Substitutions in a minibinder against a CBS domain-containing protein

The target is a CBS domain-containing protein from Candidatus Woesearchaeota.

Target sequence: MHLEPEELKTIRKQLNLTQSGLAKLAGVSQSLIAKIEAKSIDPTYSKVKKIASALATQQSKGARKIGSVMTRKVIYVSPSDTIKTAIDRMKKDKISQMPVIKNGMSVGLISEAIILDAITRGKTPDCELRGIMHDAPPIVSFDAPLELATGMLKYCPLLLVVKDGQFVGVVTRTDILKGYG

Starting binder sequence: SLRARLEELAAQFPDPEARRQFERAARGELTPEQLRQLIAEESALGKSLPFRFLLEFIHVWRAFMRQ

Predicted complex (target, then binder):
């Protein structure tokens, strides 16, 4: 097992780890990591194996999936719910958009902007959401790469996440920003 | 008065251009379509007033326009 000092530093930085952070994961001292990267020590096989194992584990986590950044709770409304119900739910749960779901199916999208537009046009709080909702948001797999979500969110404010045929979460632009790093 | 309330709300918009446009709405100078466009633009700018604030402005404006 070969671990070149330049490779160690490069891989560590790609994984966004400090020397101390890698040392903790590998079960070695921070000074050992620093000395290896500075080419001032030739580590034992045991130490190299610990470091290599920690790096391999972190690299397998480096391919980010939609499930790793999604909001796991699907807060939703039905098409027969009213504008008032949607406003109250958005306030309670501190969210700005929600899917509209009927009989386990995603049938529409509601948001603060959609509601503001409807009210400006003269709709009242007792108006049913089916009369104002926009088209259903895209559905993506829990296991799909994060890059798919990033690309789709350029064109819609919310994605629904499915796993094993069930809605398990949502992804918004805010979720992407929180997961970035 | 409803106009006075609208003028008070309009003055609270932090962006000077948005403030001018909402002041036009308070004077009855915007159509419903123009207000819809203004609300859409304000909602898309990223530095947003709270949803409740925009909702209150629209509610008072509609009452004002019915006079």
């Amino acid at each position: 097992m070969h671990l070149e000092p330049e490779e160690l530093k490069t891989i560590r930085k790609q994984l966004n780890l400090t020397q101390s952070g890698l040392a903790k994961l590998a079960g070695v001292s921070q000074s050992l990591i620093a000395k290896i990267e500075a080419k001032s020590i030739d580590p034992t096989y045991s130490k190299v194996k610990k470091i290599a194992s920690a790096l391999a584990t972190q690299q397998s986590k480096g391919a980010r999936k939609i499930g790793s950044v999604m909001t796991r709770k699907v807060i939703y409304v039905s098409p027969s719910d009213t504008i008032k119900t949607a406003i109250d739910r958005m306030k309670k749960d501190k969210i700005s958009q929600m899917p509209v779901i009927k009989n386990g199916m995603s049938v529409g999208l509601i948001s603060e902007a959609i509601i503001l537009d409807a009210i400006t046009r003269g709709k009242t709080p007792d108006c049913e959401l089916r009369g104002i909702m926009h088209d259903a948001p895209p559905i993506v797999s829990f296991d799909a790469p994060l890059e798919l979500a990033t690309g789709m969110l350029k064109y819609c404010p919310l994605l629904l996440v499915v796993k094993d045929g069930q809605f398990v979460g949502v992804v918004t632009r805010t979720d992407i920003l929180k997961g970035y790093g | 008065s409803l106009r006075a309330r609208l003028e008070e709300l309009a003055a609270q918009f932090p962006d000077p251009e948005a403030r001018r446009q909402f002041e036009r709405a308070a004077r009855g100078e915007l159509t419903p379509e123009q207000l819809r466009q203004l609300i859409a633009e304000e909602s898309a700018l990223g530095k947003s007033l709270p949803f409740r604030f925009l909702l209150e402005f629209i509610h008072v404006w509609r009452a004002f326009m019915r006079q």

All structures and binding effects described here are computed rather than measured, and they may be mistaken.

P32->R, in helix 3, leaves the design a much stronger predicted binder. The proline only grazes target T120, whereas the arginine hydrogen bonds to the backbone of that residue and rests against target R121. Binder R62 also exchanges its hydrogen bond to the backbone of target T120 for bonds to the backbone of I119, G122 and K123. The long arginine probably helps by reaching backbone exposed at the end of the target helix, and the rearrangement may contribute. This variant becomes the parent sequence.

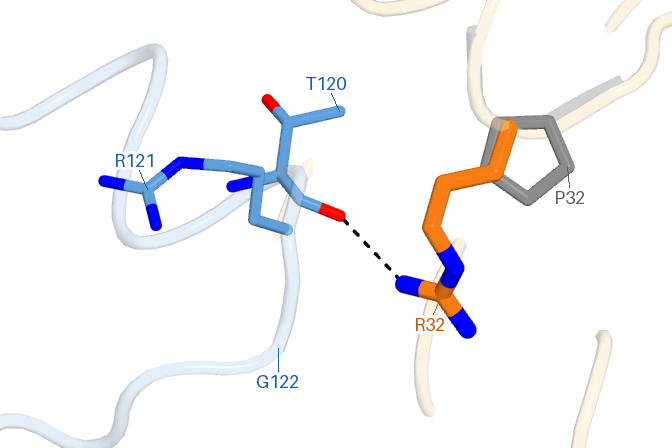
P32->R beside target T120, R121 and G122, with the old side chain in gray, the new one in orange and target residues in blue. The close-ups each come from a single predicted structure, whose polar contacts are dashed; the discussion ignores those that don't recur across predictions.

If R62->Q is made in helix 4, predicted binding stays about the same. Glutamine keeps the hydrogen bond to the backbone of target I119, but gives up those to G122 and K123, along with the arginine's packing against I119 and G122. Those additional contacts, and the positive charge, therefore seem to add little. The parent sequence retains R62.

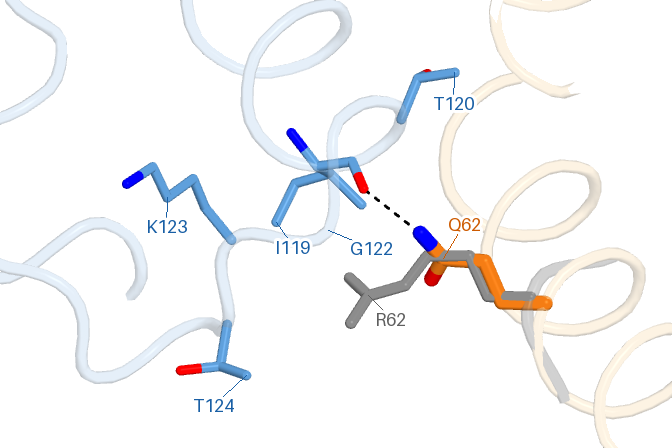
R62->Q with target I119, T120, G122, K123 and T124.

Computationally, the binder carrying L35->F compares very unfavorably with the parent sequence. The leucine, in helix 3, lies against target T120, and with phenylalanine the binder cannot be placed reliably on the target. A rigid aromatic ring may be too bulky for this spot, and the leucine is kept.

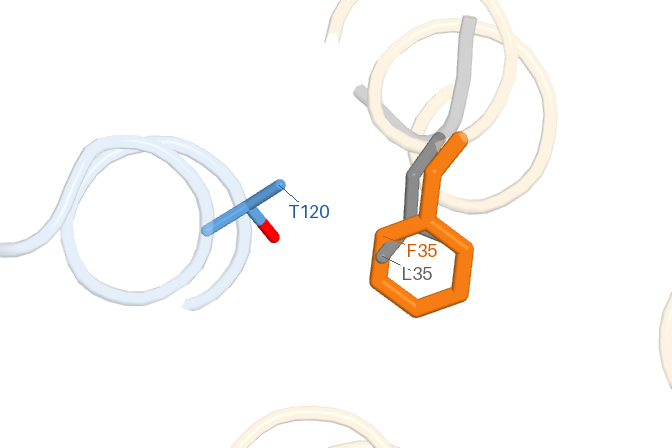
L35->F with target T120.

Carrying R62->W, the binder forms a modelled interaction that is weaker than that of the parent sequence. Tryptophan replaces the arginine's backbone hydrogen bonds with nonpolar contacts to target I83, I119 and P125, and the binder shifts. Binder R36 gains a hydrogen bond to the backbone of target T120, while binder A40 and S43 meet target T120 and L116, respectively. However, binder R36 loses its salt bridge to target D117, and target T120 loses its hydrogen bond from binder R32 and its contact with binder L35. Accommodating the large ring apparently costs more along helix 3 than it returns, and the substitution is dropped.

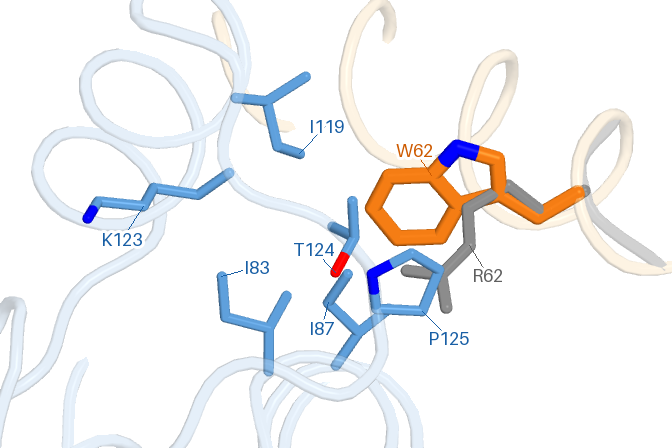
R62->W with target I83, I87, I119, K123, T124 and P125, the old binder superimposed on the new pose.

I58->S leaves the design a far weaker binder in the prediction. From helix 4, the isoleucine covers target L116, I119 and T120, while the serine variant has no dependable binding arrangement. A small polar side chain is probably unable to bury this largely nonpolar patch, so I58 stays.

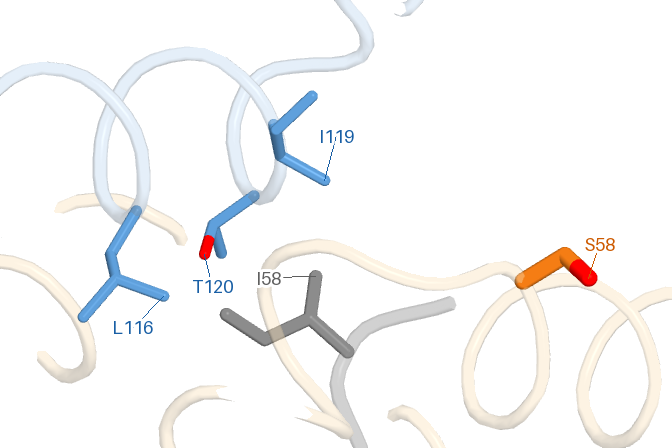
I58->S with target L116, I119 and T120, the variant superimposed on the parent pose.

When F51->I is made, computed binding falls sharply. The phenylalanine, also in helix 4, sits against target I87, E112, I115 and L116. The isoleucine variant yields no trustworthy structure of the complex, which suggests that hydrophobicity alone is insufficient and that the reach or flat face of the ring matters. F51 is retained.

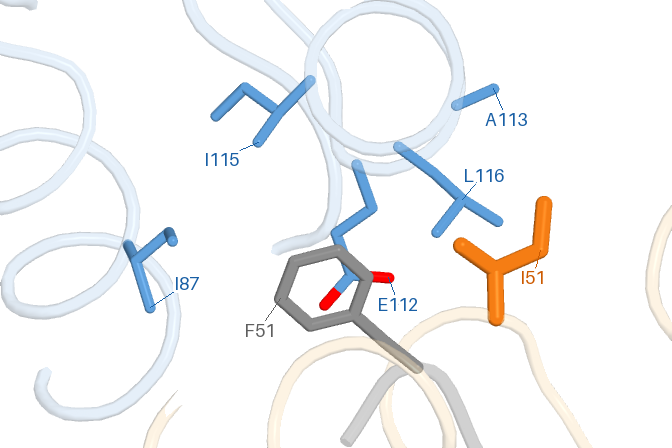
F51->I with target I87, E112, A113, I115 and L116.

In the calculations, the binder carrying R36->S binds far less favorably than the parent sequence. This helix 3 arginine forms a salt bridge with target D117 and lies along target T120 and R121, despite the like charge of the latter. With serine, the position of the binder is uncertain. A short, neutral side chain presumably supplies neither the charge pairing nor the packing, and the variant is set aside.

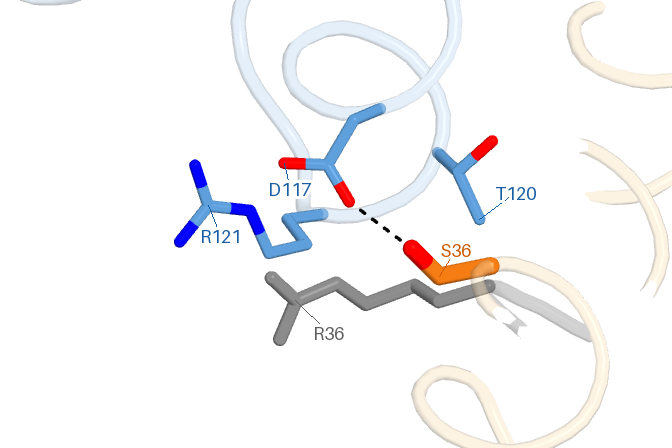
R36->S with target D117, T120 and R121.

With F51->H, the binder is expected to interact much more weakly than the parent sequence does. No clear arrangement emerges to replace the phenylalanine's contacts around target I87, I115 and L116. Histidine preserves a flat ring but is smaller and more polar, so ring shape alone does not appear to satisfy this site. The parent sequence is unchanged.

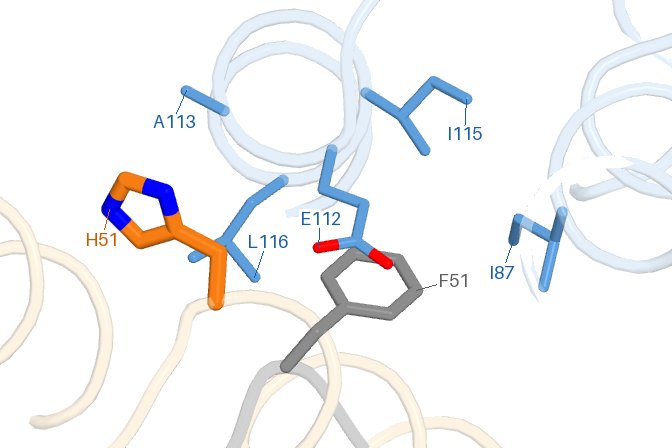
F51->H with target I87, E112, A113, I115 and L116.

I39->L makes the design a much weaker predicted binder. The isoleucine in helix 3 touches target L116, and the leucine variant cannot be docked with confidence. Because the two side chains share their size and nonpolar character, the difference probably lies in how their branching fits the interface. Isoleucine is kept.

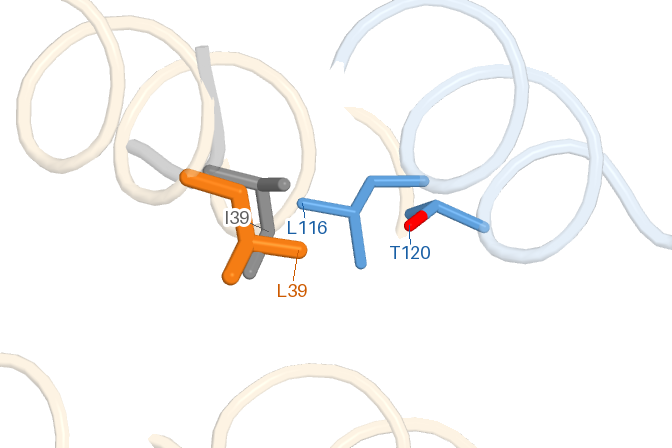
I39->L with target L116 and T120.

If S43->I is introduced in helix 3, modelled binding goes down. Serine contacts target A113, and isoleucine reaches both A113 and L116. Meanwhile, binder R32 packs against target T120 but no longer hydrogen bonds to its backbone. The added bulk may nudge the helix enough to disturb that bond, and the substitution is not carried forward.

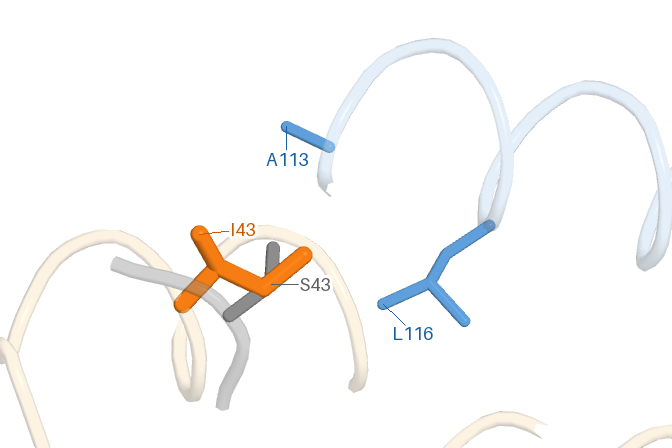
S43->I with target A113 and L116.

Computationally, the binder carrying F13->V binds more favorably than the parent sequence. Position 13 lies in a binder loop, where neither phenylalanine nor valine makes a persistent contact with the target, so the contacts do not explain the gain. This variant, containing both R32 and V13, becomes the parent sequence.

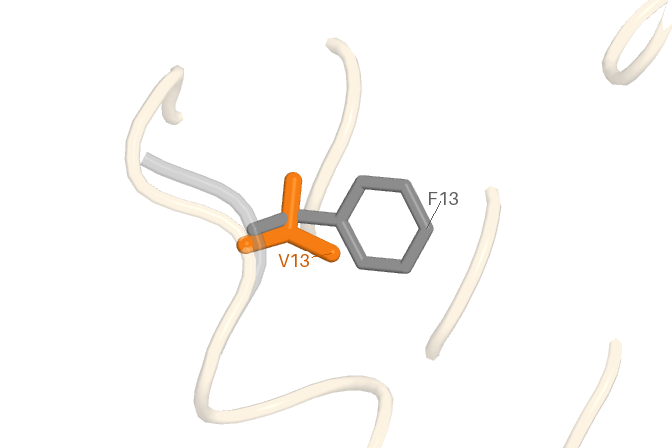
F13->V, with no target residue near enough to be drawn.

Carrying R62->P, the binder forms a predicted interaction far weaker than that of the parent sequence. The arginine bonds to the backbone of target I119, G122 and K123, whereas the proline variant has no well-defined placement. Proline cannot donate the hydrogen bond that glutamine preserves, and it is also likely to distort helix 4. The variant is discarded.

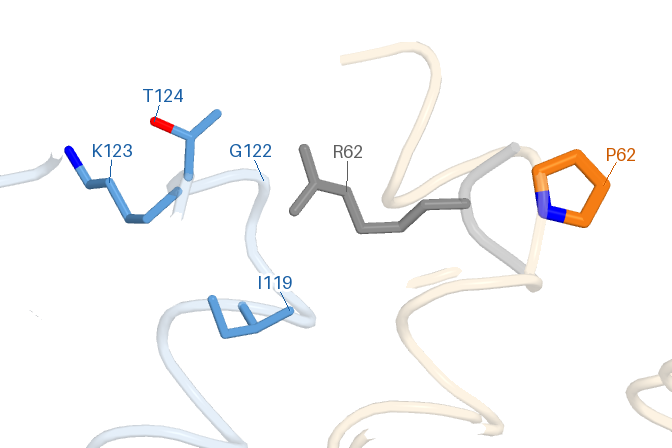
R62->P with target I119, G122, K123 and T124, the variant superimposed on the parent pose.

I58->Y leaves the binder with much lower computed affinity. Tyrosine still meets target I119 and T120 but loses the isoleucine's contact with target L116. Although binder I39 gains a contact with target T120, binder L35 parts from that residue, binder R32 leaves target R121, and binder R62 loses its hydrogen bond to target I119. Taken with the serine variant, this suggests a site fitted to a medium-sized nonpolar side chain, and I58 remains.

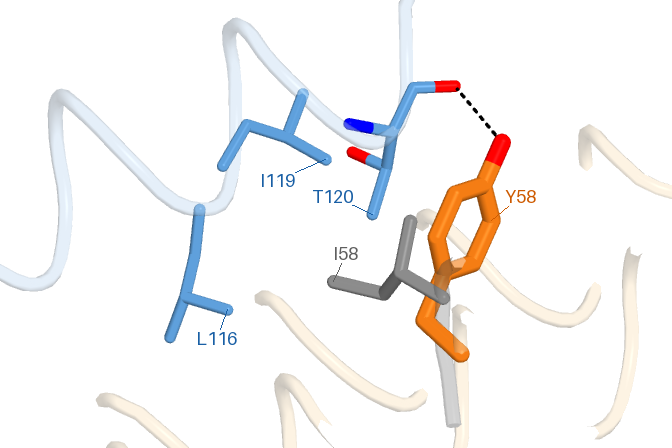
I58->Y with target L116, I119 and T120.

When R62->N is made, predicted binding holds roughly steady. Like glutamine, asparagine retains only the hydrogen bond to the backbone of target I119 out of the arginine's contacts. The agreement between the amides suggests that a polar side chain able to make this bond is sufficient. With no clear gain, the parent sequence keeps arginine.

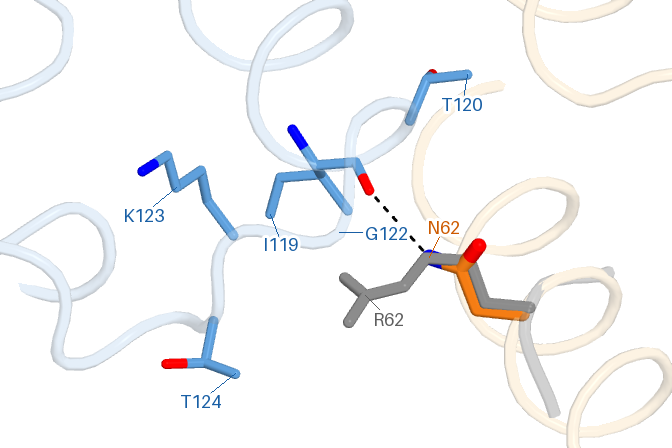
R62->N with target I119, T120, G122, K123 and T124.

In the model, the binder carrying I39->T compares very poorly with the parent sequence. Threonine loses the contact with target L116 and only brushes target T120. It branches at the same carbon as isoleucine but is shorter and polar. Together with the leucine variant, this implies that both shape and nonpolar bulk matter, and I39 is retained.

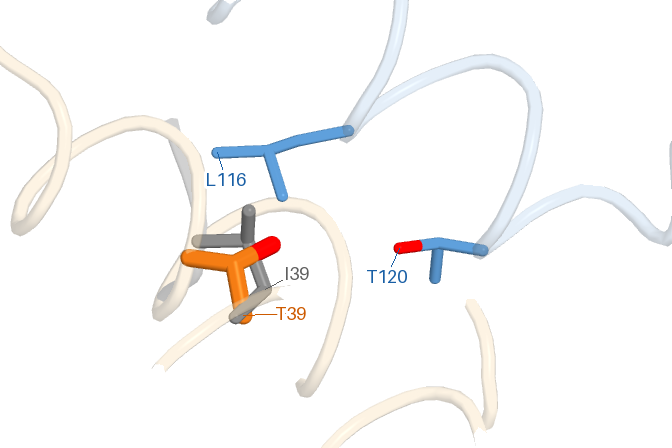
I39->T with target L116 and T120.

With F51->Y, the computed interaction is much weaker than that of the parent sequence. Tyrosine adds only a hydroxyl group, yet the complex can no longer be modelled reliably. The site that phenylalanine occupies among target I87, E112, I115 and L116 may offer that group too little room or no suitable hydrogen-bonding partner. Phenylalanine stays.

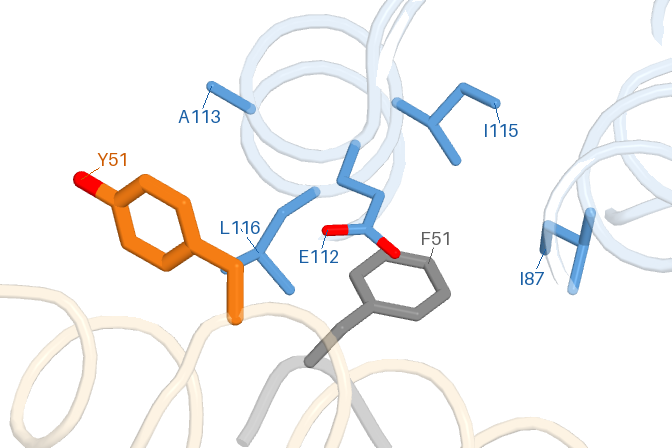
F51->Y with target I87, E112, A113, I115 and L116.

R36->E leaves the design a far weaker predicted binder. It puts a negative charge where arginine pairs with target D117, and no convincing bound structure results. Repulsion may contribute, although neutral serine also fares badly, so loss of the salt bridge and packing could be explanation enough. The substitution is not adopted.

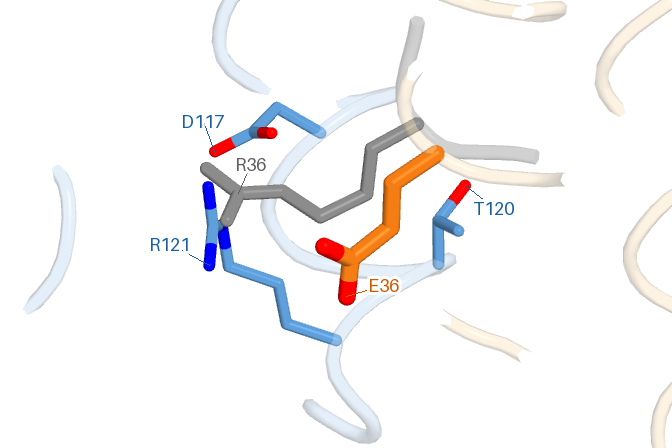
R36->E with target D117, T120 and R121.

The best design of the series carries P32->R and F13->V. It is predicted to bind far better than the starting design, and its interface is modelled with confidence.

Final binder sequence: SLRARLEELAAQVPDPEARRQFERAARGELTREQLRQLIAEESALGKSLPFRFLLEFIHVWRAFMRQ

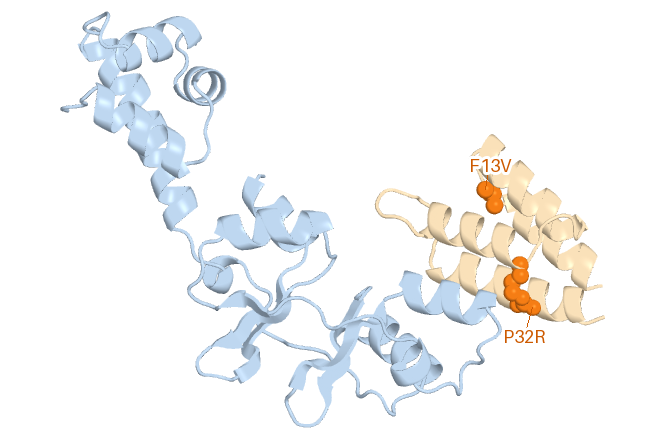
The whole final complex, with the target in pale blue, the binder in pale orange and the side chains introduced by P32->R and F13->V as orange spheres.

The predictions favor a binder that uses helices 3 and 4 to cover the target surface around L116, I119 and T120 with closely fitted nonpolar side chains. On the binder, this means leucine at 35, isoleucine at 39 and 58, and phenylalanine at 51, which extends the contact to target I87 and I115. Binder L54 and L55 also lie on this surface but are not varied here. Among the binder's polar positions, the predictions favor arginine at 36 to pair with target D117, arginine at 32 to reach the backbone of target T120, and arginine, glutamine or asparagine at 62 to bond with the backbone of target I119. Valine is preferred to phenylalanine at binder position 13, for reasons the contacts do not reveal.

The same predictions argue against removing or reversing the charge at binder position 36, adding polarity at 39, 51 or 58, placing large rings at 35, 58 or 62, and putting isoleucine at 43 or proline at 62. Even conservative changes, such as leucine at 39 or tyrosine at 51, are strongly disfavored, so this target appears to ask for a precise side-chain shape as well as suitable chemistry.